The target is an Ig-like domain of human Protein turtle homolog B. The site is a surface of β-strands and adjoining loops, and the binder is a nanobody.

Target sequence: PYFTVLPGWEYRQEAGRELLIPCAAAGDPFPVITWRKVGKPSRSKHSALPSGSLQFRALSKEDHGEWECVATNVVTSITASTHLT

Starting binder: QVQLVESGGGLVQPGGSLRLSCAASGIIFSLYPSGWYRQAPGKQRELVARSSVDGSTIYADSVKGRFTISRDNDKSTVYLQMNSLKPEDTAVYYCNIRGNKVSDPLNGDSWGQGTQVTVSS

A model of the two together, with the target as the first chain:
């Protein structure tokens, strides 16, 4: 797979605010986009949208840190890291 | 093509120091943020330190005050100075550089092969 939309390197946003982090990929076979929090897990409300974007409706302090957009098909996985402050 | 080569790992006693190096080729190093991650057996990879293009740095809480990330753009190298090492720092350490645009030579994260750091008496 390969990314067709990359998330920004960093996002700065206050707790309680919305944030949308874009990510999209293509490939043969077509990959599935997932998001994961690197290191400490977060249990806040976040959604990986069908577009591949990661949506936070209201950020919490737990959401700050390193996130990865992971594009996976049967052949391989690729990542695009971003940091939320 | 982009290549990242880590070096400087090894076995060290608690309280000791190591300096990791990551030499990058195939890119204009100064245009991209870089970082160090680590993965201990049976655990997820975690961020250790990140150096942004503007020179700002971010450290994991567990390493603040002990580790220092730095860059030498002339040598296309990112370093991690690790002081006051603890057994909990034992892991494979990975260098990371990430592209920004889909047209960049990097299309997302680029990872090295990793260098083992073992802290044991």
């Amino acid at each position: 797979p390969y990314f067709t939309v990359l998330p920004g390197w960093e996002y700065r946003q206050e707790a309680g605010r919305e944030l949308l982090i874009p990510c999209a990929a293509a490939g043969d076979p077509f990959p599935v986009i997932t998001w994961r929090k690197v290191g400490k897990p977060s249990r806040s409300k976040h959604s990986a949208l069908p577009s591949g974007s990661l949506q936070f409706r209201a950020l919490s302090k737990e959401d700050h840190g390193e996130w990865e957009c992971v594009a996976t098909n049967v052949v391989t996985s690729i990542t695009a890291s971003t940091h939320l402050t | 093509q982009v290549q990242l080569v880590e070096s400087g790992g090894g076995l060290v006693q608690p309280g000791g120091s190591l300096r990791l190096s990551c030499a990058a080729s195939g890119i204009i190093f100064s245009l991209y943020p870089s970082g160090w991650y680590r993965q201990a057996p049976g655990k997820q990879r975690e961020l250790v330190a990140r150096s942004s293009v503007d020179g700002s740095t971010i450290y994991a809480d567990s390493v603040k005050g002990r580790f220092t990330i730095s860059r030498d753009n002339d040598k296309s190298t990112v370093y991690l100075q690790m002081n006051s090492l603890k057994p909990e720092d034992t892991a494979v350490y990975y260098c990371n550089i990430r592209g920004n645009k889909v047209s960049d030579p990097l299309n997302g994260d680029s990872w090295g092969q990793g260098t083992q750091v073992t802290v044991s008496s």

Numbering runs sequentially along each chain, not by an antibody scheme. All structures and binding outcomes here are predictions, with no experimental measurements behind them.

Initially, the binder's CDR3 lies along target residues Tyr2 to Trp9 and Thr79 to Ser81. Its framework and CDR2 meet target Glu66, Glu68 and His83.

## Design 1

Problem: What do Arg98→Asp and Asn107→Tyr do in CDR3?

Solution: Predicted affinity is far lower, and the start remains the running best. Arg98 originally hydrogen-bonds to the backbone of target Pro7, Gly8 and Ser81, and Asn107 to that of target Phe3. The variant cannot be placed reliably, so its contacts are unknown.

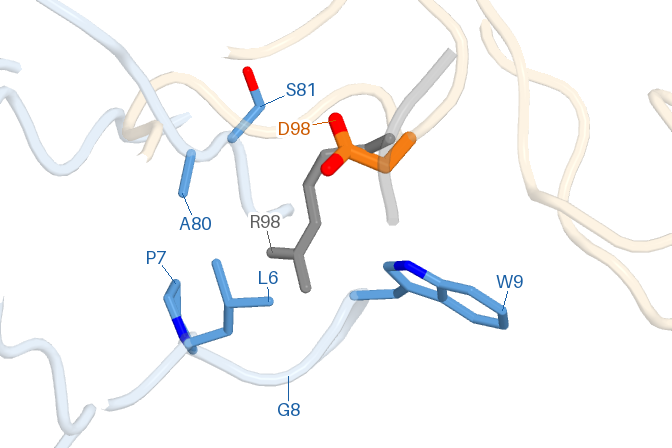
Arg98→Asp overlaid on the earlier pose (old side chain gray, new orange), with target Leu6 to Trp9, Ala80 and Ser81 in blue. The close-ups each come from a single predicted structure, whose polar contacts are dashed; the description keeps to bonds found in a majority of the models.

## Design 2

Problem: How do Ser56→Arg in CDR2 and Asp109→Asn in CDR3 fare?

Solution: The design is predicted to bind better and becomes the running best. Ser56 has no steady partner, whereas Arg56 forms a salt bridge with target Glu10. Asn109 keeps hydrogen bonds to target Thr79 and Ser81 while removing a negative charge near target Glu68. Either change could explain the gain.

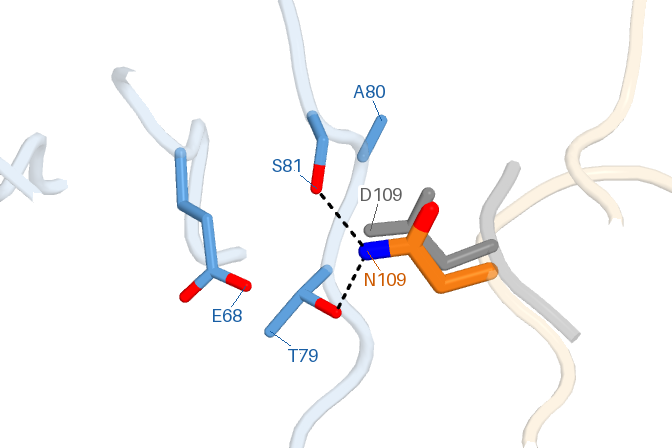
Asp109→Asn beside target Glu68, Thr79, Ala80 and Ser81.

## Design 3

Problem: What follows from Asn107→Ile and Gly108→Phe in CDR3?

Solution: Predicted affinity is much lower, and both are dropped. Isoleucine's side chain cannot replace Asn107's hydrogen bond to target Phe3, and phenylalanine adds bulk where Gly108 grazes target Phe3 and Thr79. Without a dependable pose, these explanations are tentative.

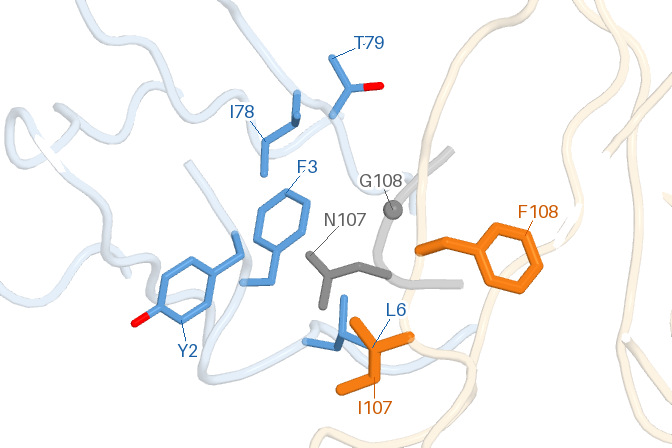
Asn107→Ile and Gly108→Phe near target Tyr2, Phe3 and Thr79.

## Design 4

Problem: What about Ser52→Pro in CDR2 with Asn100→Gly in CDR3?

Solution: This pair is predicted to bind worse and is discarded. Position 52 loses its light touch on target Trp9, while position 100 stays marginal. Binder Arg50 loses contacts with target Trp9 and His83, suggesting an indirect cost.

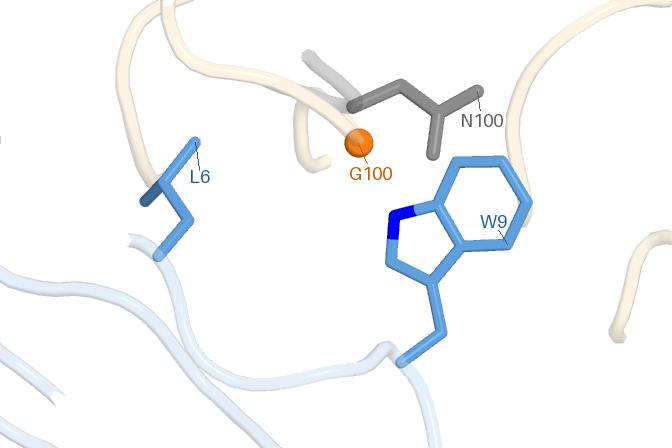
Asn100→Gly with target Leu6 and Trp9.

## Design 5

Problem: How do Ser34→Ala in CDR1 and Asn107→His in CDR3 compare with the running best?

Solution: Predicted affinity is lower, so neither stays. His107 only brushes the target, losing asparagine's packing against target Tyr2 and Phe3 and its backbone hydrogen bond. That may be the cost, though Ala34 also gives up a faint contact with target Trp9.

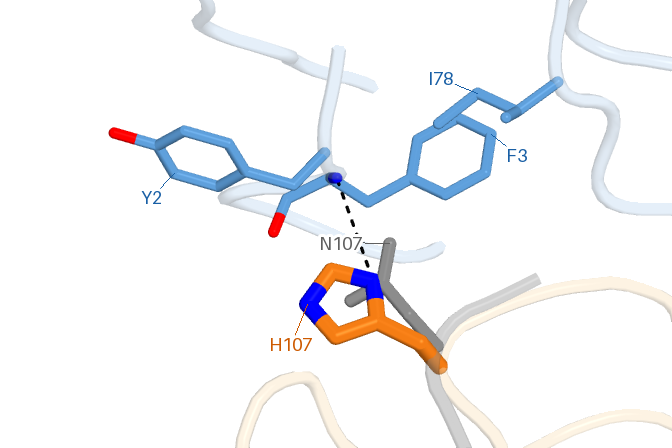
Asn107→His beside target Tyr2, Phe3 and Ile78.

## Design 6

Problem: What happens with Ser52→Asn in CDR2 and Lys101→Arg in CDR3?

Solution: Predicted affinity is higher, and both carry forward. Asn52 rests against target Trp9, which serine hardly reaches, and binder Arg56 now meets it too. Position 101 still only skims target Leu6, so fuller packing around the tryptophan seems the likelier cause.

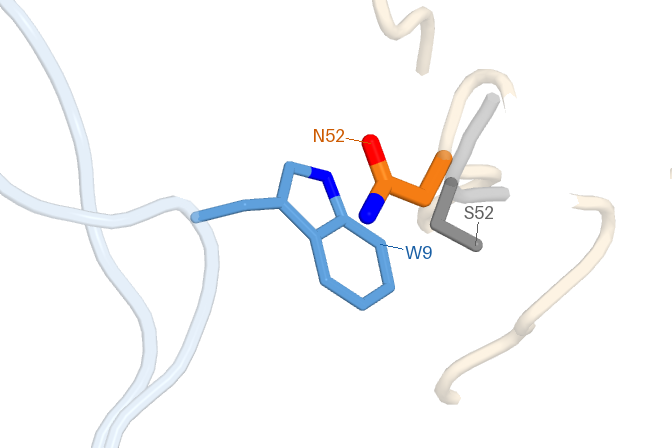
Ser52→Asn beside target Trp9.

## Design 7

Problem: What is the effect of Arg50→Thr in CDR2 with Asn100→Glu in CDR3?

Solution: The design is predicted to bind far worse and is set aside. Short, neutral Thr50 still meets target Trp9 and His83, but loses arginine's salt bridge to target Glu66 and hydrogen bond to the Trp9 backbone. Those losses probably matter more than position 100, which remains peripheral.

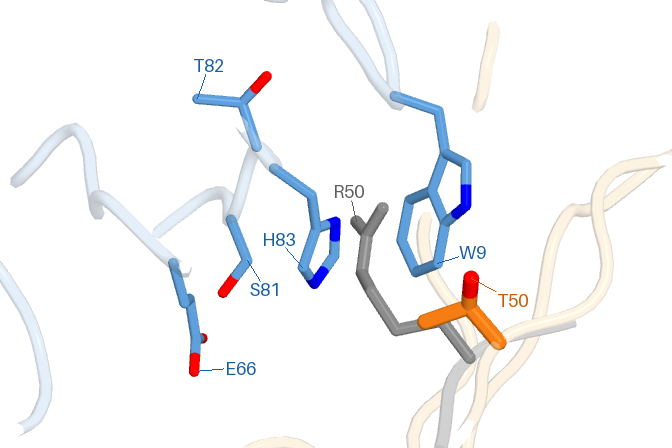
Arg50→Thr with target Trp9, Glu66 and His83.

## Design 8

Problem: How does CDR2 respond to Asn52→Pro and Arg56→Ser?

Solution: Predicted affinity is far lower, leaving the running best unchanged. Both positions lose their packing against target Trp9, and the salt bridge to target Glu10 disappears. Binder Ile58 also lets go of those two residues, suggesting a wider loosening of CDR2.

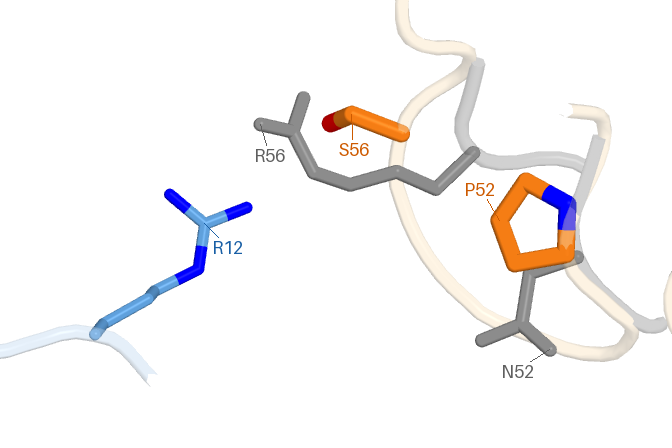
Arg56→Ser and Asn52→Pro near target Arg12, with the old binder overlaid on the new pose.

## Design 9

Problem: Where do Thr57→Ala in CDR2 and Asn109→Val in CDR3 lead?

Solution: Predicted affinity is about the same, and the running best stands. Position 57 grazes target Trp9 either way. Val109 loses the side-chain hydrogen bonds to target Thr79 and Ser81 but retains backbone pairing and packing with Thr79, which may be enough.

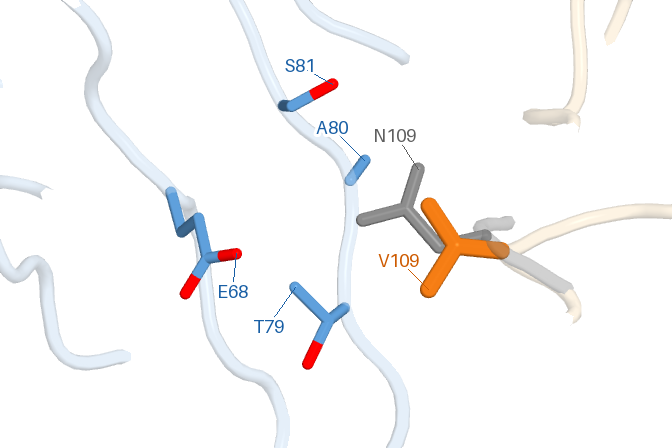
Asn109→Val beside target Glu68 and Thr79 to Ser81.

## Design 10

Problem: What comes of Gly99→Pro and Asn100→Met in CDR3?

Solution: The pair is predicted to bind better and joins the running best. Pro99 nestles against target Leu6, which glycine only brushes, while position 100 stays marginal. Binder Arg98 gains packing with target Trp9, although binder Asn107 loses its hold on target Phe3. Proline may help by adding nonpolar contact and stiffening the loop, but its effect is not isolated.

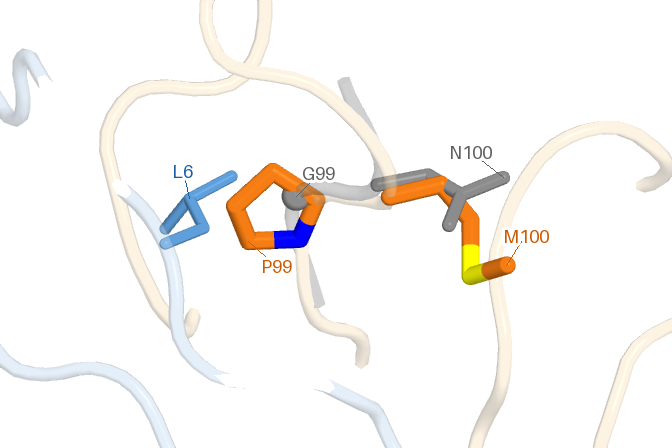
Gly99→Pro and Asn100→Met with target Leu6.

## Design 11

Problem: How do Arg101→Ala and Asn109→Leu perform in CDR3?

Solution: Predicted affinity is much lower, and neither is kept. Position 101 still skims target Leu6. Leu109 loses the backbone pairing with target Thr79 and hydrogen bonds to target Ser81, merely grazing target Ile78. Since valine preserves that pairing at no evident cost, its loss may be the key difference.

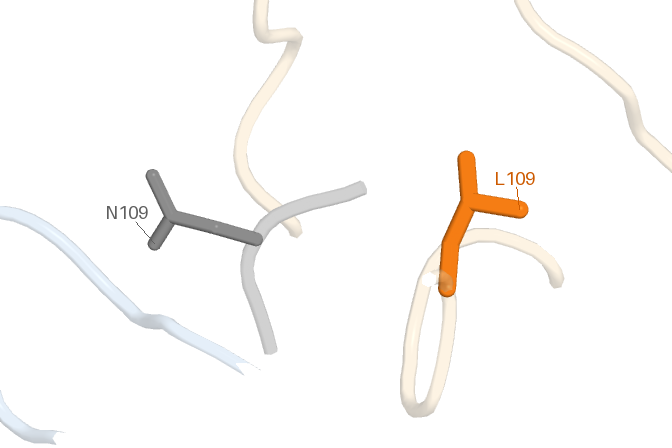
Asn109→Leu with the old binder overlaid on the new pose and no target residue close enough to draw.

## Design 12

Problem: What if Pro33→Ile in CDR1 accompanies Val102→Pro in CDR3?

Solution: The design is predicted to bind far worse and is dropped. Both positions keep their partners: target Trp9 for position 33, and target Phe3 to Leu6 for position 102. With both gains and losses elsewhere, the contacts do not explain so large a fall.

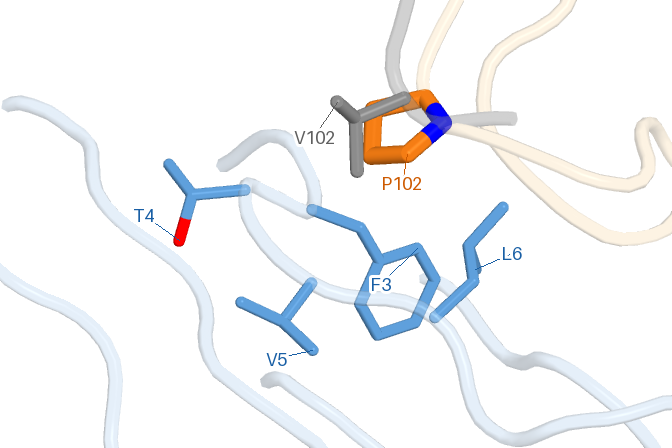
Val102→Pro along target Phe3 to Leu6.

## Design 13

Problem: What do Asn52→Ile in CDR2 and Val102→Asn in CDR3 bring?

Solution: Far lower predicted affinity leaves the running best in place. Beforehand, Asn52 lies against target Trp9 and Val102 against target Phe3 to Leu6. A polar amide may suit that largely nonpolar stretch poorly, but no trustworthy pose emerges to check this.

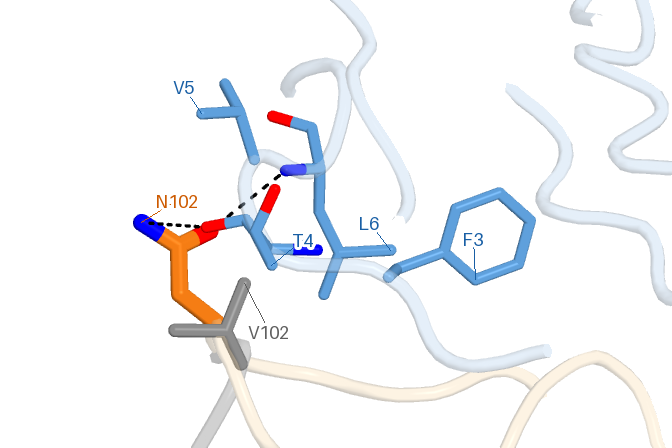
Val102→Asn along target Phe3 to Leu6.

## Design 14

Problem: How do Arg50→Thr and Ser51→Ala fare together in CDR2?

Solution: The variant is predicted to bind much worse and is not retained. Thr50 hydrogen-bonds to target Trp9 but loses the target Glu66 salt bridge and His83 packing. Position 51 hardly meets the target either way. As in Design 7, losing arginine is the likely cause.

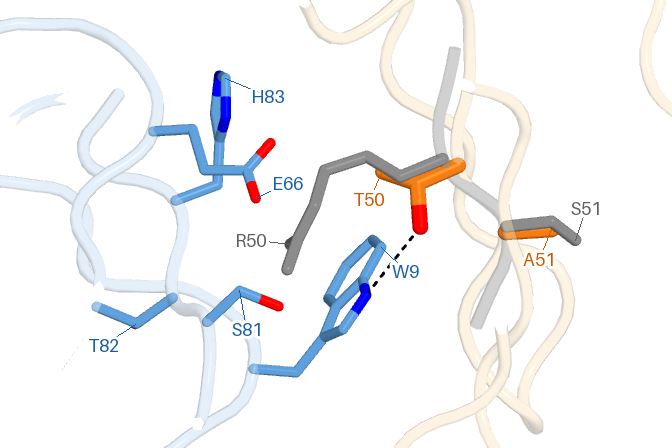
Arg50→Thr and Ser51→Ala with target Trp9, Glu66 and His83.

## Design 15

Problem: What results from Arg56→Lys in CDR2 and Pro99→Trp in CDR3?

Solution: Predicted affinity is far lower, so both are discarded. Lysine preserves the charge that Arg56 offers target Glu10, whereas tryptophan is much bulkier than the proline against target Leu6. Crowding is plausible, but the pose is too uncertain to assign blame.

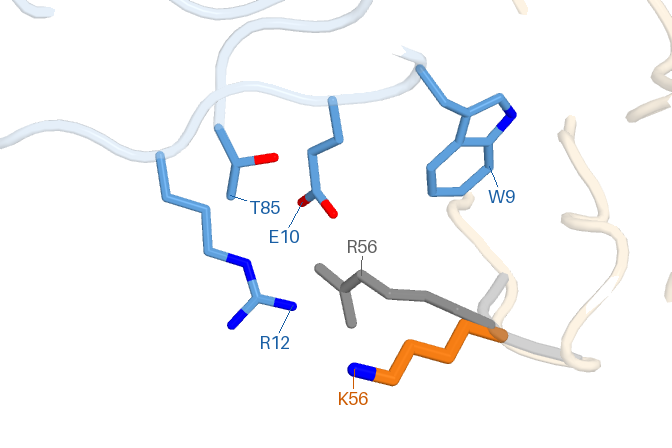
Arg56→Lys overlaid on the earlier pose, with target Trp9, Glu10, Arg12 and Thr85.

## Design 16

Problem: What happens when Asn52→Ser and Arg56→Ser restore the original CDR2?

Solution: The design is predicted to bind far worse, and the running best holds. Ser52 still lies against target Trp9 and adds a hydrogen bond. Ser56 loses both target Trp9 and the Glu10 salt bridge, and binder Ile58 loses the same partners. This echoes Design 8 and suggests that Arg56 matters.

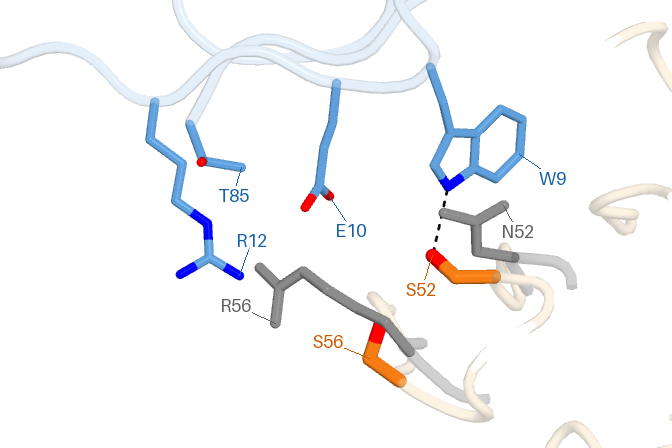
Arg56→Ser and Asn52→Ser with target Trp9, Glu10, Arg12 and Thr85.

## The overall best

Design 10 is the best and is predicted to bind far better than the start. It carries Ser52→Asn, Ser56→Arg, Gly99→Pro, Asn100→Met, Lys101→Arg and Asp109→Asn.

Final binder: QVQLVESGGGLVQPGGSLRLSCAASGIIFSLYPSGWYRQAPGKQRELVARSNVDGRTIYADSVKGRFTISRDNDKSTVYLQMNSLKPEDTAVYYCNIRPMRVSDPLNGNSWGQGTQVTVSS

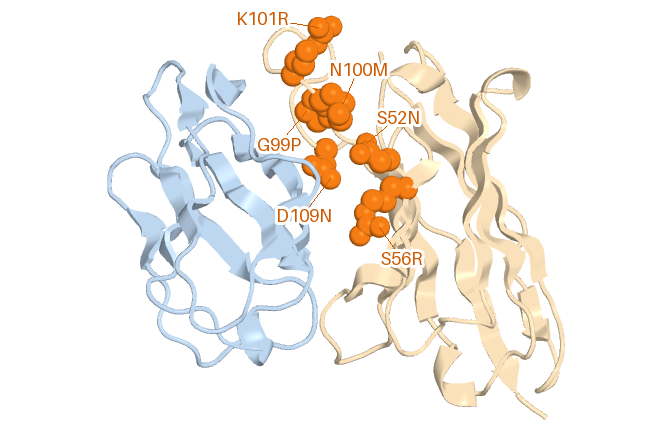
The final complex, with the target pale blue, the binder pale orange and side chains that differ from the start as orange spheres.

## What this target wants

Because the changes come in pairs, preferences at single positions are inferences. The predictions favor arginines facing the target's glutamates: binder Arg50 with Glu66, Arg56 with Glu10, and the untested Arg45 with Glu68. They also favor surrounding target Trp9, here with binder Pro33, Arg50, Asn52, Arg56, Ile58 and Arg98.

In CDR3, the favored design sets compact, nonpolar Pro99 and Val102 against the target's Phe3 to Leu6 stretch, while binder Arg98 and Asn107 hydrogen-bond to the target backbone. Binder position 109 appears to suit a neutral residue that preserves backbone pairing with target Thr79, such as asparagine or valine.

The predictions disfavor designs that shorten binder Arg50 or Arg56, reverse the charge at 98, replace Val102 or Asn107, or introduce proline at 52, leucine at 109 or large aromatic side chains at 99 or 108.